# Designing a minibinder for PilT

The target is the bacterial twitching motility protein PilT.

Target sequence: MKLLLDTHAFLWWITGSEHLSEPARAAIADGANEVYFSAASGWELAIKASLGRVVLPDALEEFMSEQLATNGFDVLPIHLRHALGVRGLPDLHRDPFDRILIAQAIAEGMSLVSGDPRITQYRADVLW

Starting binder sequence: MKTYRVGQFKKKEDQKKLYDKLKSAGLKDVQLGSILDDDDVDYIIFVAVESEEELEKYLEKVR

All structures and binding changes described here come from computation, and none has been observed experimentally.

## Round 1: Q8F and Q31E

Binder Q8, in a loop, grazes target T15, G16 and S17. Binder Q31, on strand 2, rests against target P57 and hydrogen-bonds to the backbone of D58. Should Q8F and Q31E be adopted, the target is predicted to be held about as tightly as before.

F8 lies against target S17. E31 keeps the glutamine's contacts but puts a negative charge near that of D58. The mutations may each be neutral or may offset one another, and the starting design remains the parent sequence.

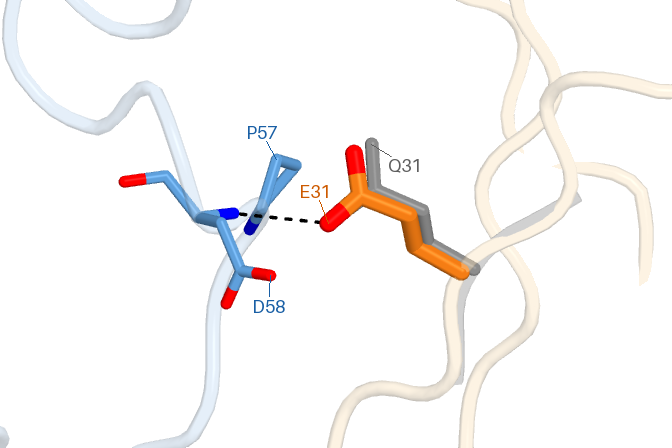
Q31E beside target P57 and D58, with the old side chain in gray, the new one in orange and target residues in blue. In every panel, a dashed line is a polar contact in that particular model; some don't hold up in repeat predictions, and the text doesn't count them.

## Round 2: L36F and D37P

On binder strand 2, L36 pairs backbone to backbone with target R53 and leans against it, while D37 hydrogen-bonds to target H8. For L36F with D37P, the model expects binding to fall.

No reliable bound structure emerges. Proline cannot reproduce the aspartate's side-chain hydrogen bond and may distort the strand, but the bulkier phenylalanine could also be responsible. Both mutations are dropped.

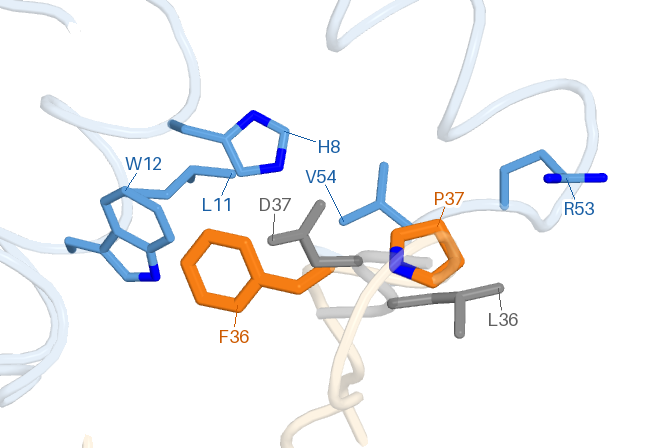
L36F and D37P with target H8, L11, W12, R53 and V54.

## Round 3: R63Q

R63, the binder's last residue, makes no lasting contact with the target. R63Q has essentially no effect on predicted binding.

The glutamine also stays clear of the target, so the lost charge probably matters little here. The parent sequence is unchanged.

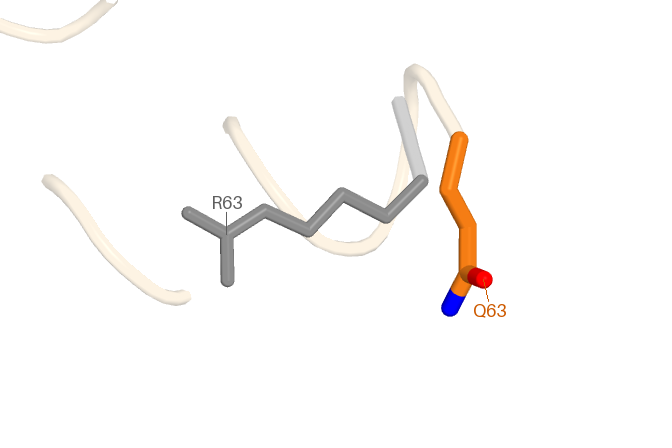
R63Q, with no target residue near enough to be drawn.

## Round 4: Q8P

The binder is altered by Q8P, replacing the loop glutamine that skims target T15, G16 and S17. Its modelled grip on the target is thereby tightened greatly.

P8 settles against target G16, and binder D42 gains a hydrogen bond to target S17. Proline restricts the backbone and may hold the loop in a shape that suits this surface, where glycine allows a close approach. Q8P enters the parent sequence.

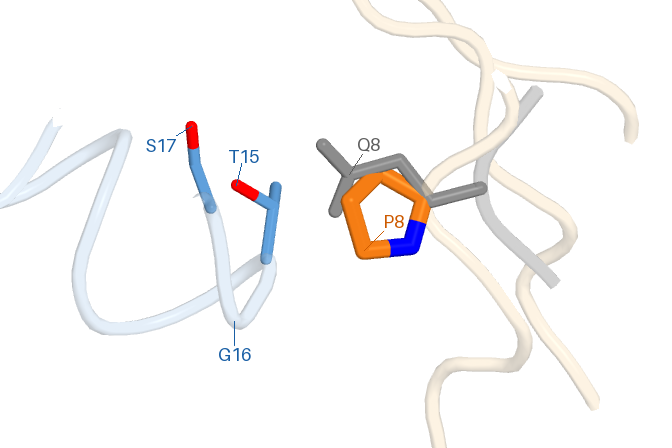
Q8P next to target T15, G16 and S17.

## Round 5: F46Y

Binder F46, on strand 3, sits against a hydrophobic patch made of target L56, P57 and F63. Should F46Y be adopted, the target is expected to be held far more weakly.

The model cannot place this binder with confidence. Tyrosine adds only a hydroxyl, which suggests that the patch has no room for it or no partner to satisfy it. F46 stays.

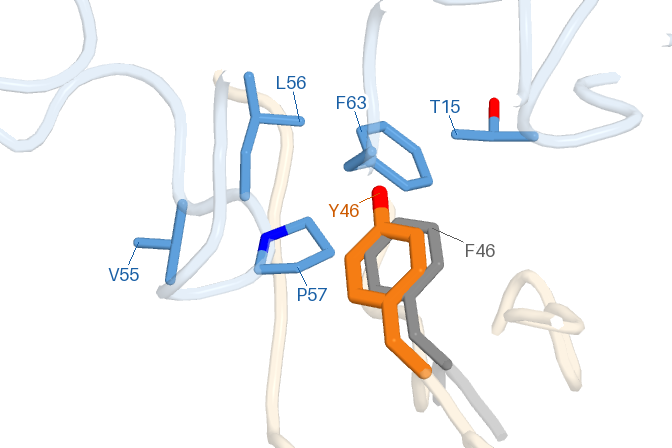
F46Y among target T15, V55, L56, P57 and F63.

## Round 6: Q31M

Binder Q31 touches target P57 and hydrogen-bonds to the D58 backbone. For Q31M, the model expects binding to fall sharply.

M31 still meets P57, but the hydrogen bond is gone. Methionine has similar reach without the polar tip, so nonpolar contact alone appears insufficient here. The mutation is discarded.

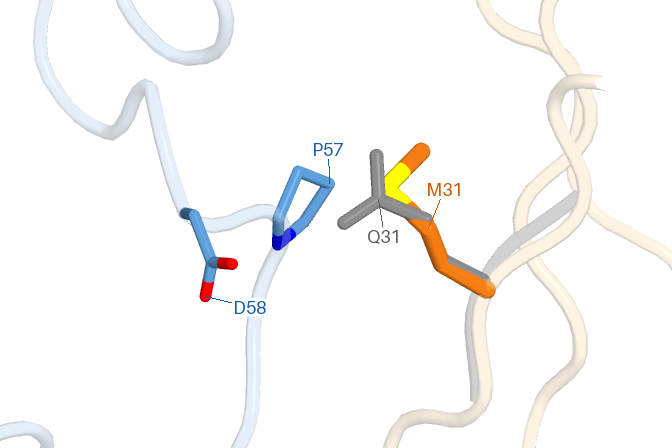
Q31M alongside target P57 and D58.

## Round 7: F46I

The ring of binder F46 spans target L56, P57 and F63. F46I greatly weakens predicted binding.

The resulting complex is too uncertain to read contacts from. Isoleucine is hydrophobic and suits strands, but it is shorter and branches close to the backbone, so it probably cannot cover the patch as a flat ring does. The parent sequence keeps F46.

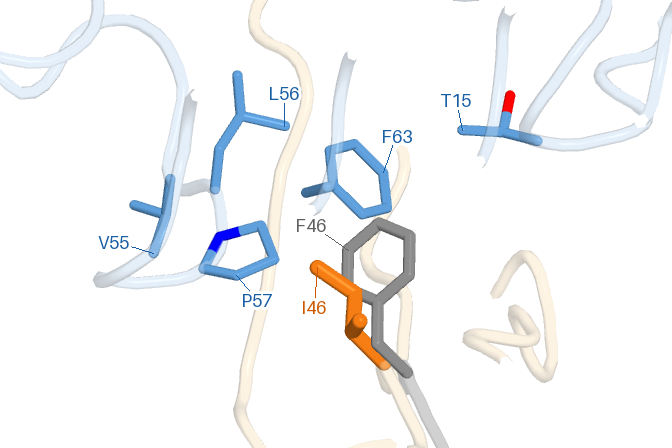
F46I with target T15, V55, L56, P57 and F63.

## Round 8: Q31E and L36E

The binder is altered by Q31E and L36E, both on strand 2, where Q31 contacts target P57 and the D58 backbone and L36 pairs with and leans on target R53. Its predicted grip is thereby tightened.

Both glutamates preserve those contacts, and E36 adds a backbone hydrogen bond to target H8. A negative charge may also suit the neighborhood of R53, although no salt bridge appears. Q31E was part of a neutral pair in round 1, which hints that L36E matters more, but neither is tested alone. Both join the parent sequence.

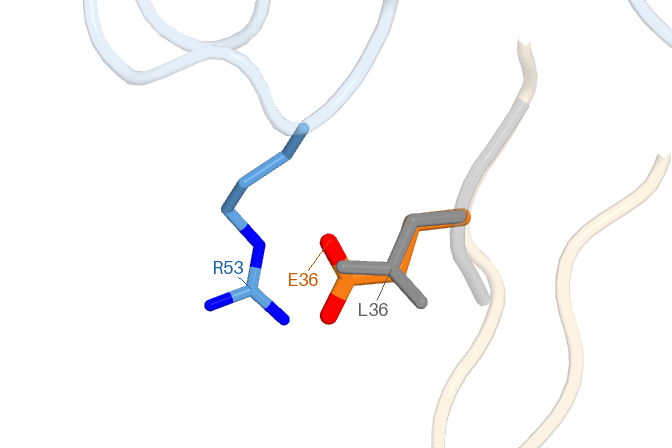
L36E beside target R53.

## Round 9: T3A and L32N

Binder T3, on strand 1, lies against target F63 and forms side-chain and backbone hydrogen bonds with E66. Binder L32, on strand 2, only brushes target V55. Should T3A and L32N be adopted, the model has the target held much more weakly.

A3 makes only glancing contact with target E66 and Q67, N32 still brushes V55, and binder E31 now sits near the like charge of target D58. Losing the threonine's contacts is a plausible cause, though a polar asparagine could also unsettle strand 2. Neither mutation is kept.

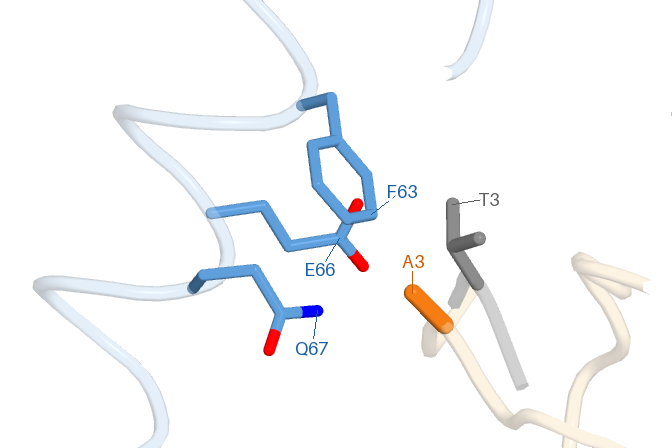
T3A near target F63, E66 and Q67.

## Round 10: R5P

Binder R5, on strand 1, lies along target T15 and hydrogen-bonds to its backbone. For R5P, the model expects binding to rise.

P5 gives up that hydrogen bond but nestles against both T15 and target F63. Binder T3 trades its side-chain bond to target E66 for a backbone bond to Q67, binder P8 meets target S17, and binder E31 lies near the charge of target D58. A compact, nonpolar ring seems to fit this spot better than a long, charged chain. R5P is carried forward.

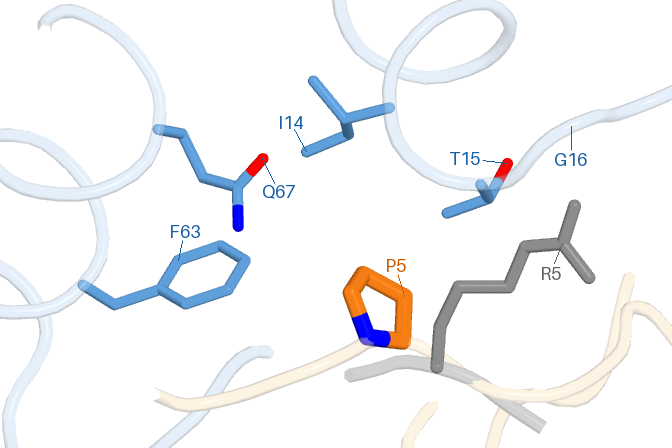
R5P with target I14, T15, G16, F63 and Q67.

## Round 11: S34A and F46L

Binder S34, on strand 2, pairs with the backbone of target V55, and binder F46 covers target L56, P57 and F63. Together, S34A and F46L weaken computed binding severely.

A34 keeps the pairing and adds side-chain contact with V55. L46 reaches L56 and P57 but not F63, and binder E31 loses hold of target P57 and D58. Given rounds 5 and 7, the leucine is the likelier cause, though S34A is not tested separately. Both are set aside.

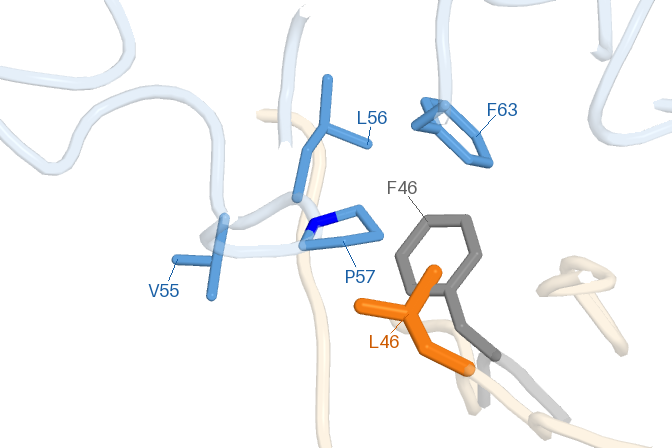
F46L with target V55, L56, P57 and F63.

## Round 12: F46N

The binder is altered by F46N, exchanging the ring that contacts target L56, P57 and F63 for an amide. Its predicted grip is thereby loosened a great deal.

N46 touches only P57. Binder E31 slips off that proline, and binder E36 loses its backbone bond to target H8. A small polar side chain probably leaves the hydrophobic patch poorly covered, with effects along neighboring strand 2. F46 is retained.

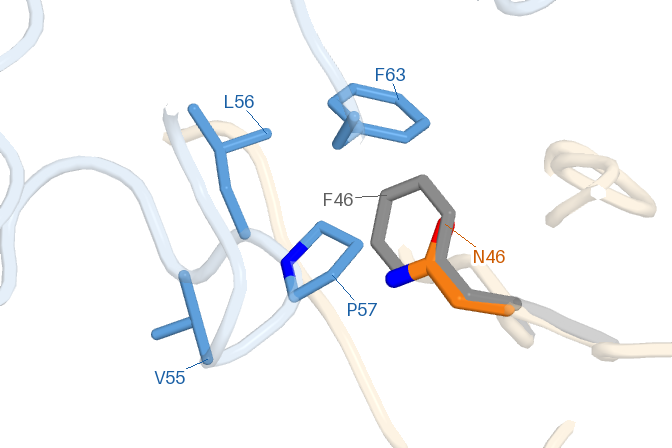
F46N with target V55, L56, P57 and F63.

## Round 13: E31W

Binder E31 rests on target P57 and hydrogen-bonds to the D58 backbone, close to that residue's negative charge. Should E31W be adopted, the target is predicted to be held far less tightly.

W31 finds no stable contact. Binder P5 also parts from target F63, although binder T3 regains its side-chain bond to target E66. Tryptophan removes the charge repulsion but is probably the wrong size and shape to make the hydrogen bond. E31 stays.

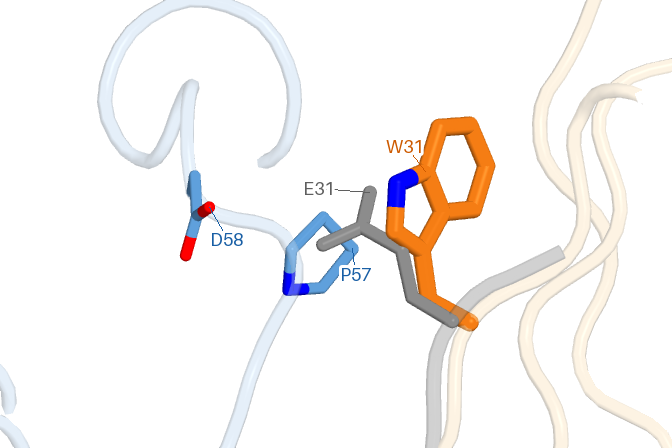
E31W beside target P57 and D58.

## Round 14: D42W

Binder D42, on strand 3, hydrogen-bonds to target S17. For D42W, the model expects binding to drop.

W42 lies against target W12 and H19, binder I35 also reaches W12, and binder E36 forms a salt bridge with target R53. However, the S17 bond disappears, as do the hydrogen bonds from binder K10 and D40 to H19. The large ring may crowd out the histidine's polar partners, costing more than the new contacts return. It is not adopted.

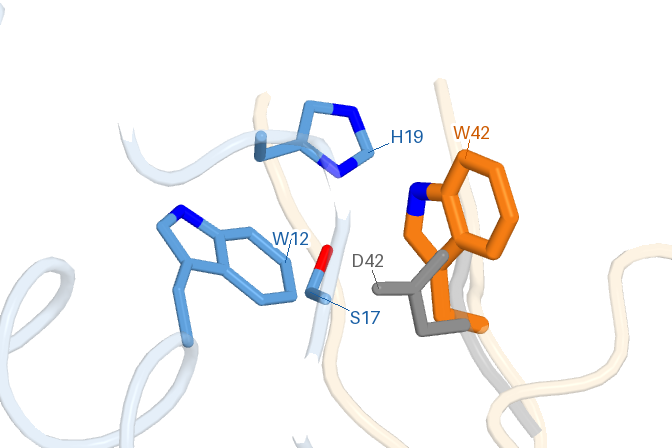
D42W with target W12, S17 and H19.

## Round 15: D29N

Binder D29 sits in a loop without any persistent target contact. D29N leaves predicted binding about where it was.

N29 is likewise unengaged, which probably explains the indifference. Binder P5 loses touch with target F63 at no evident cost, so that contact may be marginal. The parent sequence stands.

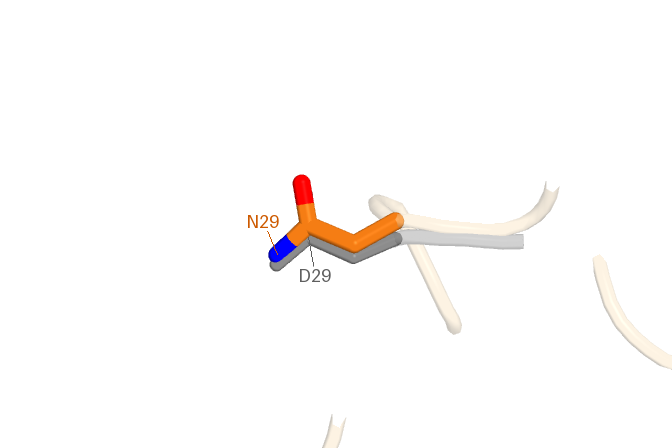
D29N, with no target residue close enough to show.

## Round 16: E31D

The binder is altered by E31D, shortening the side chain that reaches target P57 and the D58 backbone. Its computed grip is thereby loosened.

D31 holds neither residue, and binder P5 again comes away from target F63. Since the charge is the same, the missing methylene is the likely problem: glutamate and glutamine span a distance that aspartate apparently cannot. E31 remains.

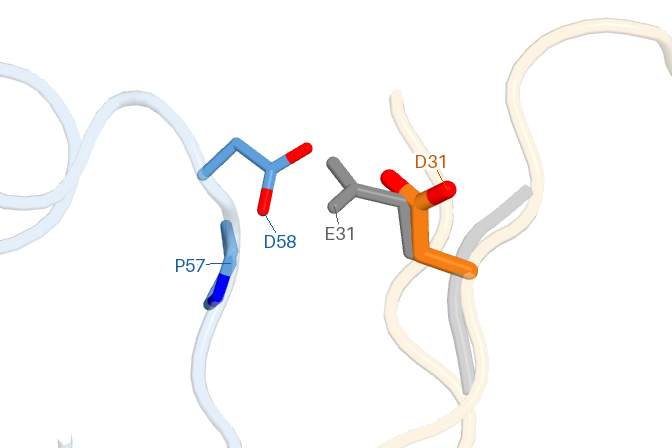
E31D near target P57 and D58.

## Round 17: D42T

The carboxylate of binder D42 hydrogen-bonds to target S17. Should D42T be adopted, the target is expected to be held about equally tightly.

T42 and binder I35 contact target W12, and binder P8 touches target G16, perhaps making up for the lost bonds from position 42 to S17 and from binder K10 to target H19. Unlike tryptophan, the small threonine leaves binder D40 bonded to H19, which may explain the different outcomes. With no clear gain, D42 stays.

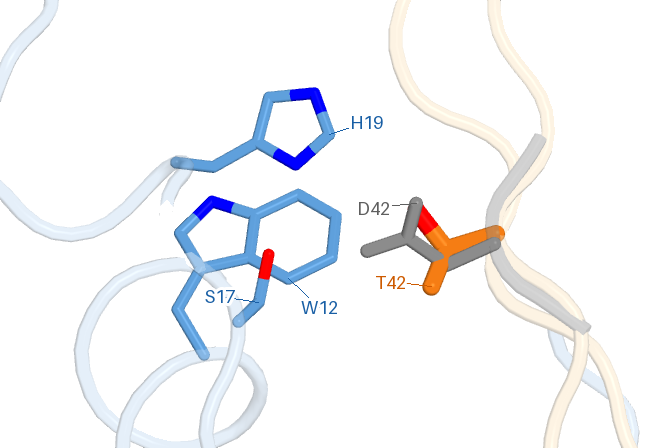
D42T with target W12, S17 and H19.

## Round 18: K12E

Binder K12, in the first helix, does not engage the target in any steady way. For K12E, the model expects binding to hold.

E12 is also out of contact, so even a charge reversal seems to go unnoticed here. The parent sequence keeps the lysine.

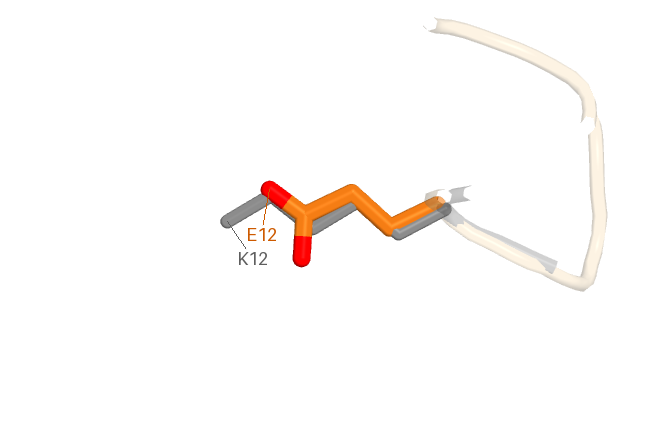
K12E, with no target residue within drawing range.

## Round 19: P8V

Binder P8 rests against target S17. P8V weakens predicted binding.

V8 leans on target T15 instead, and binder T3 loses its backbone bond to target Q67. Valine is similar in size and also nonpolar, so proline's advantage probably comes from its ring and the backbone shape it imposes. P8 is retained.

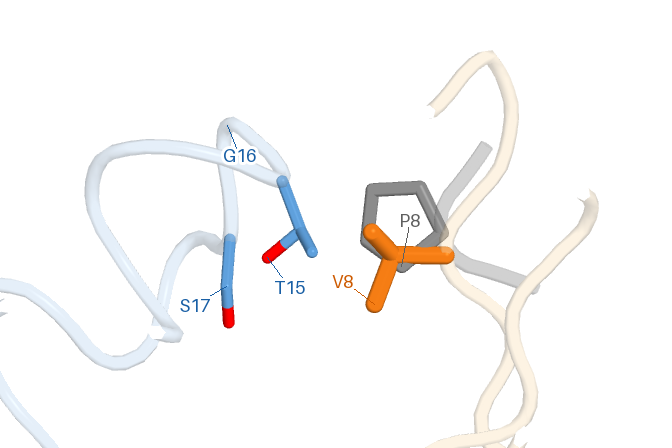
P8V next to target T15, G16 and S17.

## The resulting design

The best design is the parent sequence reached in round 10, carrying R5P, Q8P, Q31E and L36E. It is predicted to bind far better than the starting design, and its interface is modelled with confidence.

Final binder sequence: MKTYPVGPFKKKEDQKKLYDKLKSAGLKDVELGSIEDDDDVDYIIFVAVESEEELEKYLEKVR

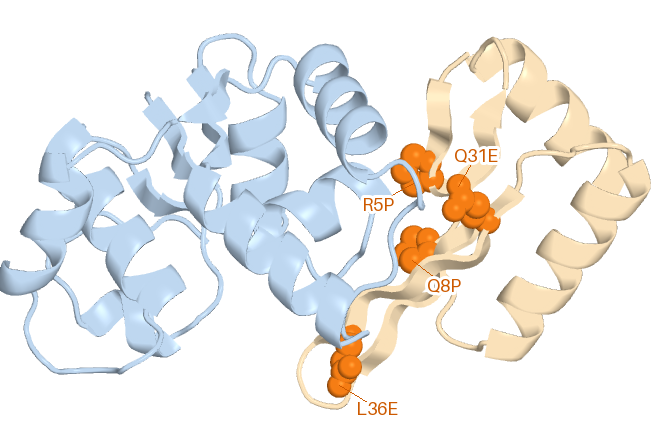
The whole final complex, with the target in pale blue, the binder in pale orange and the side chains that differ from the start as orange spheres.

## What PilT wants from a binder

The predictions favor phenylalanine at binder position 46, covering target L56, P57 and F63. Every variant with a smaller or more polar residue there fares far worse. Position 31 calls for glutamate or glutamine, long and polar enough to lie on target P57 and bond to the D58 backbone, even at the price of a nearby like charge. Methionine, tryptophan and aspartate are best avoided there.

Proline is favored at binder position 5, against target T15 and F63, and at position 8, against the target's G16 and S17 loop. Binder T3 is worth keeping beside target F63, E66 and Q67, although the evidence comes from a double mutation.

Binder strand 2 pairs with the backbone of target V55 and R53 through S34 and E36, while D37 meets target H8 and W12. Glutamate at 36 is part of a favorable pair, whereas phenylalanine at 36 with proline at 37 is disfavored. Binder I35 and I44, never varied, supply nonpolar contact with target L11 and T15, respectively.

Near target S17 and H19, the predictions favor a small polar residue at binder position 42, either aspartate or threonine, over a bulky ring that costs binder D40 its bond to H19. Binder positions 12, 29 and 63 lie outside the interface, and the changes tried there make little difference to predicted binding.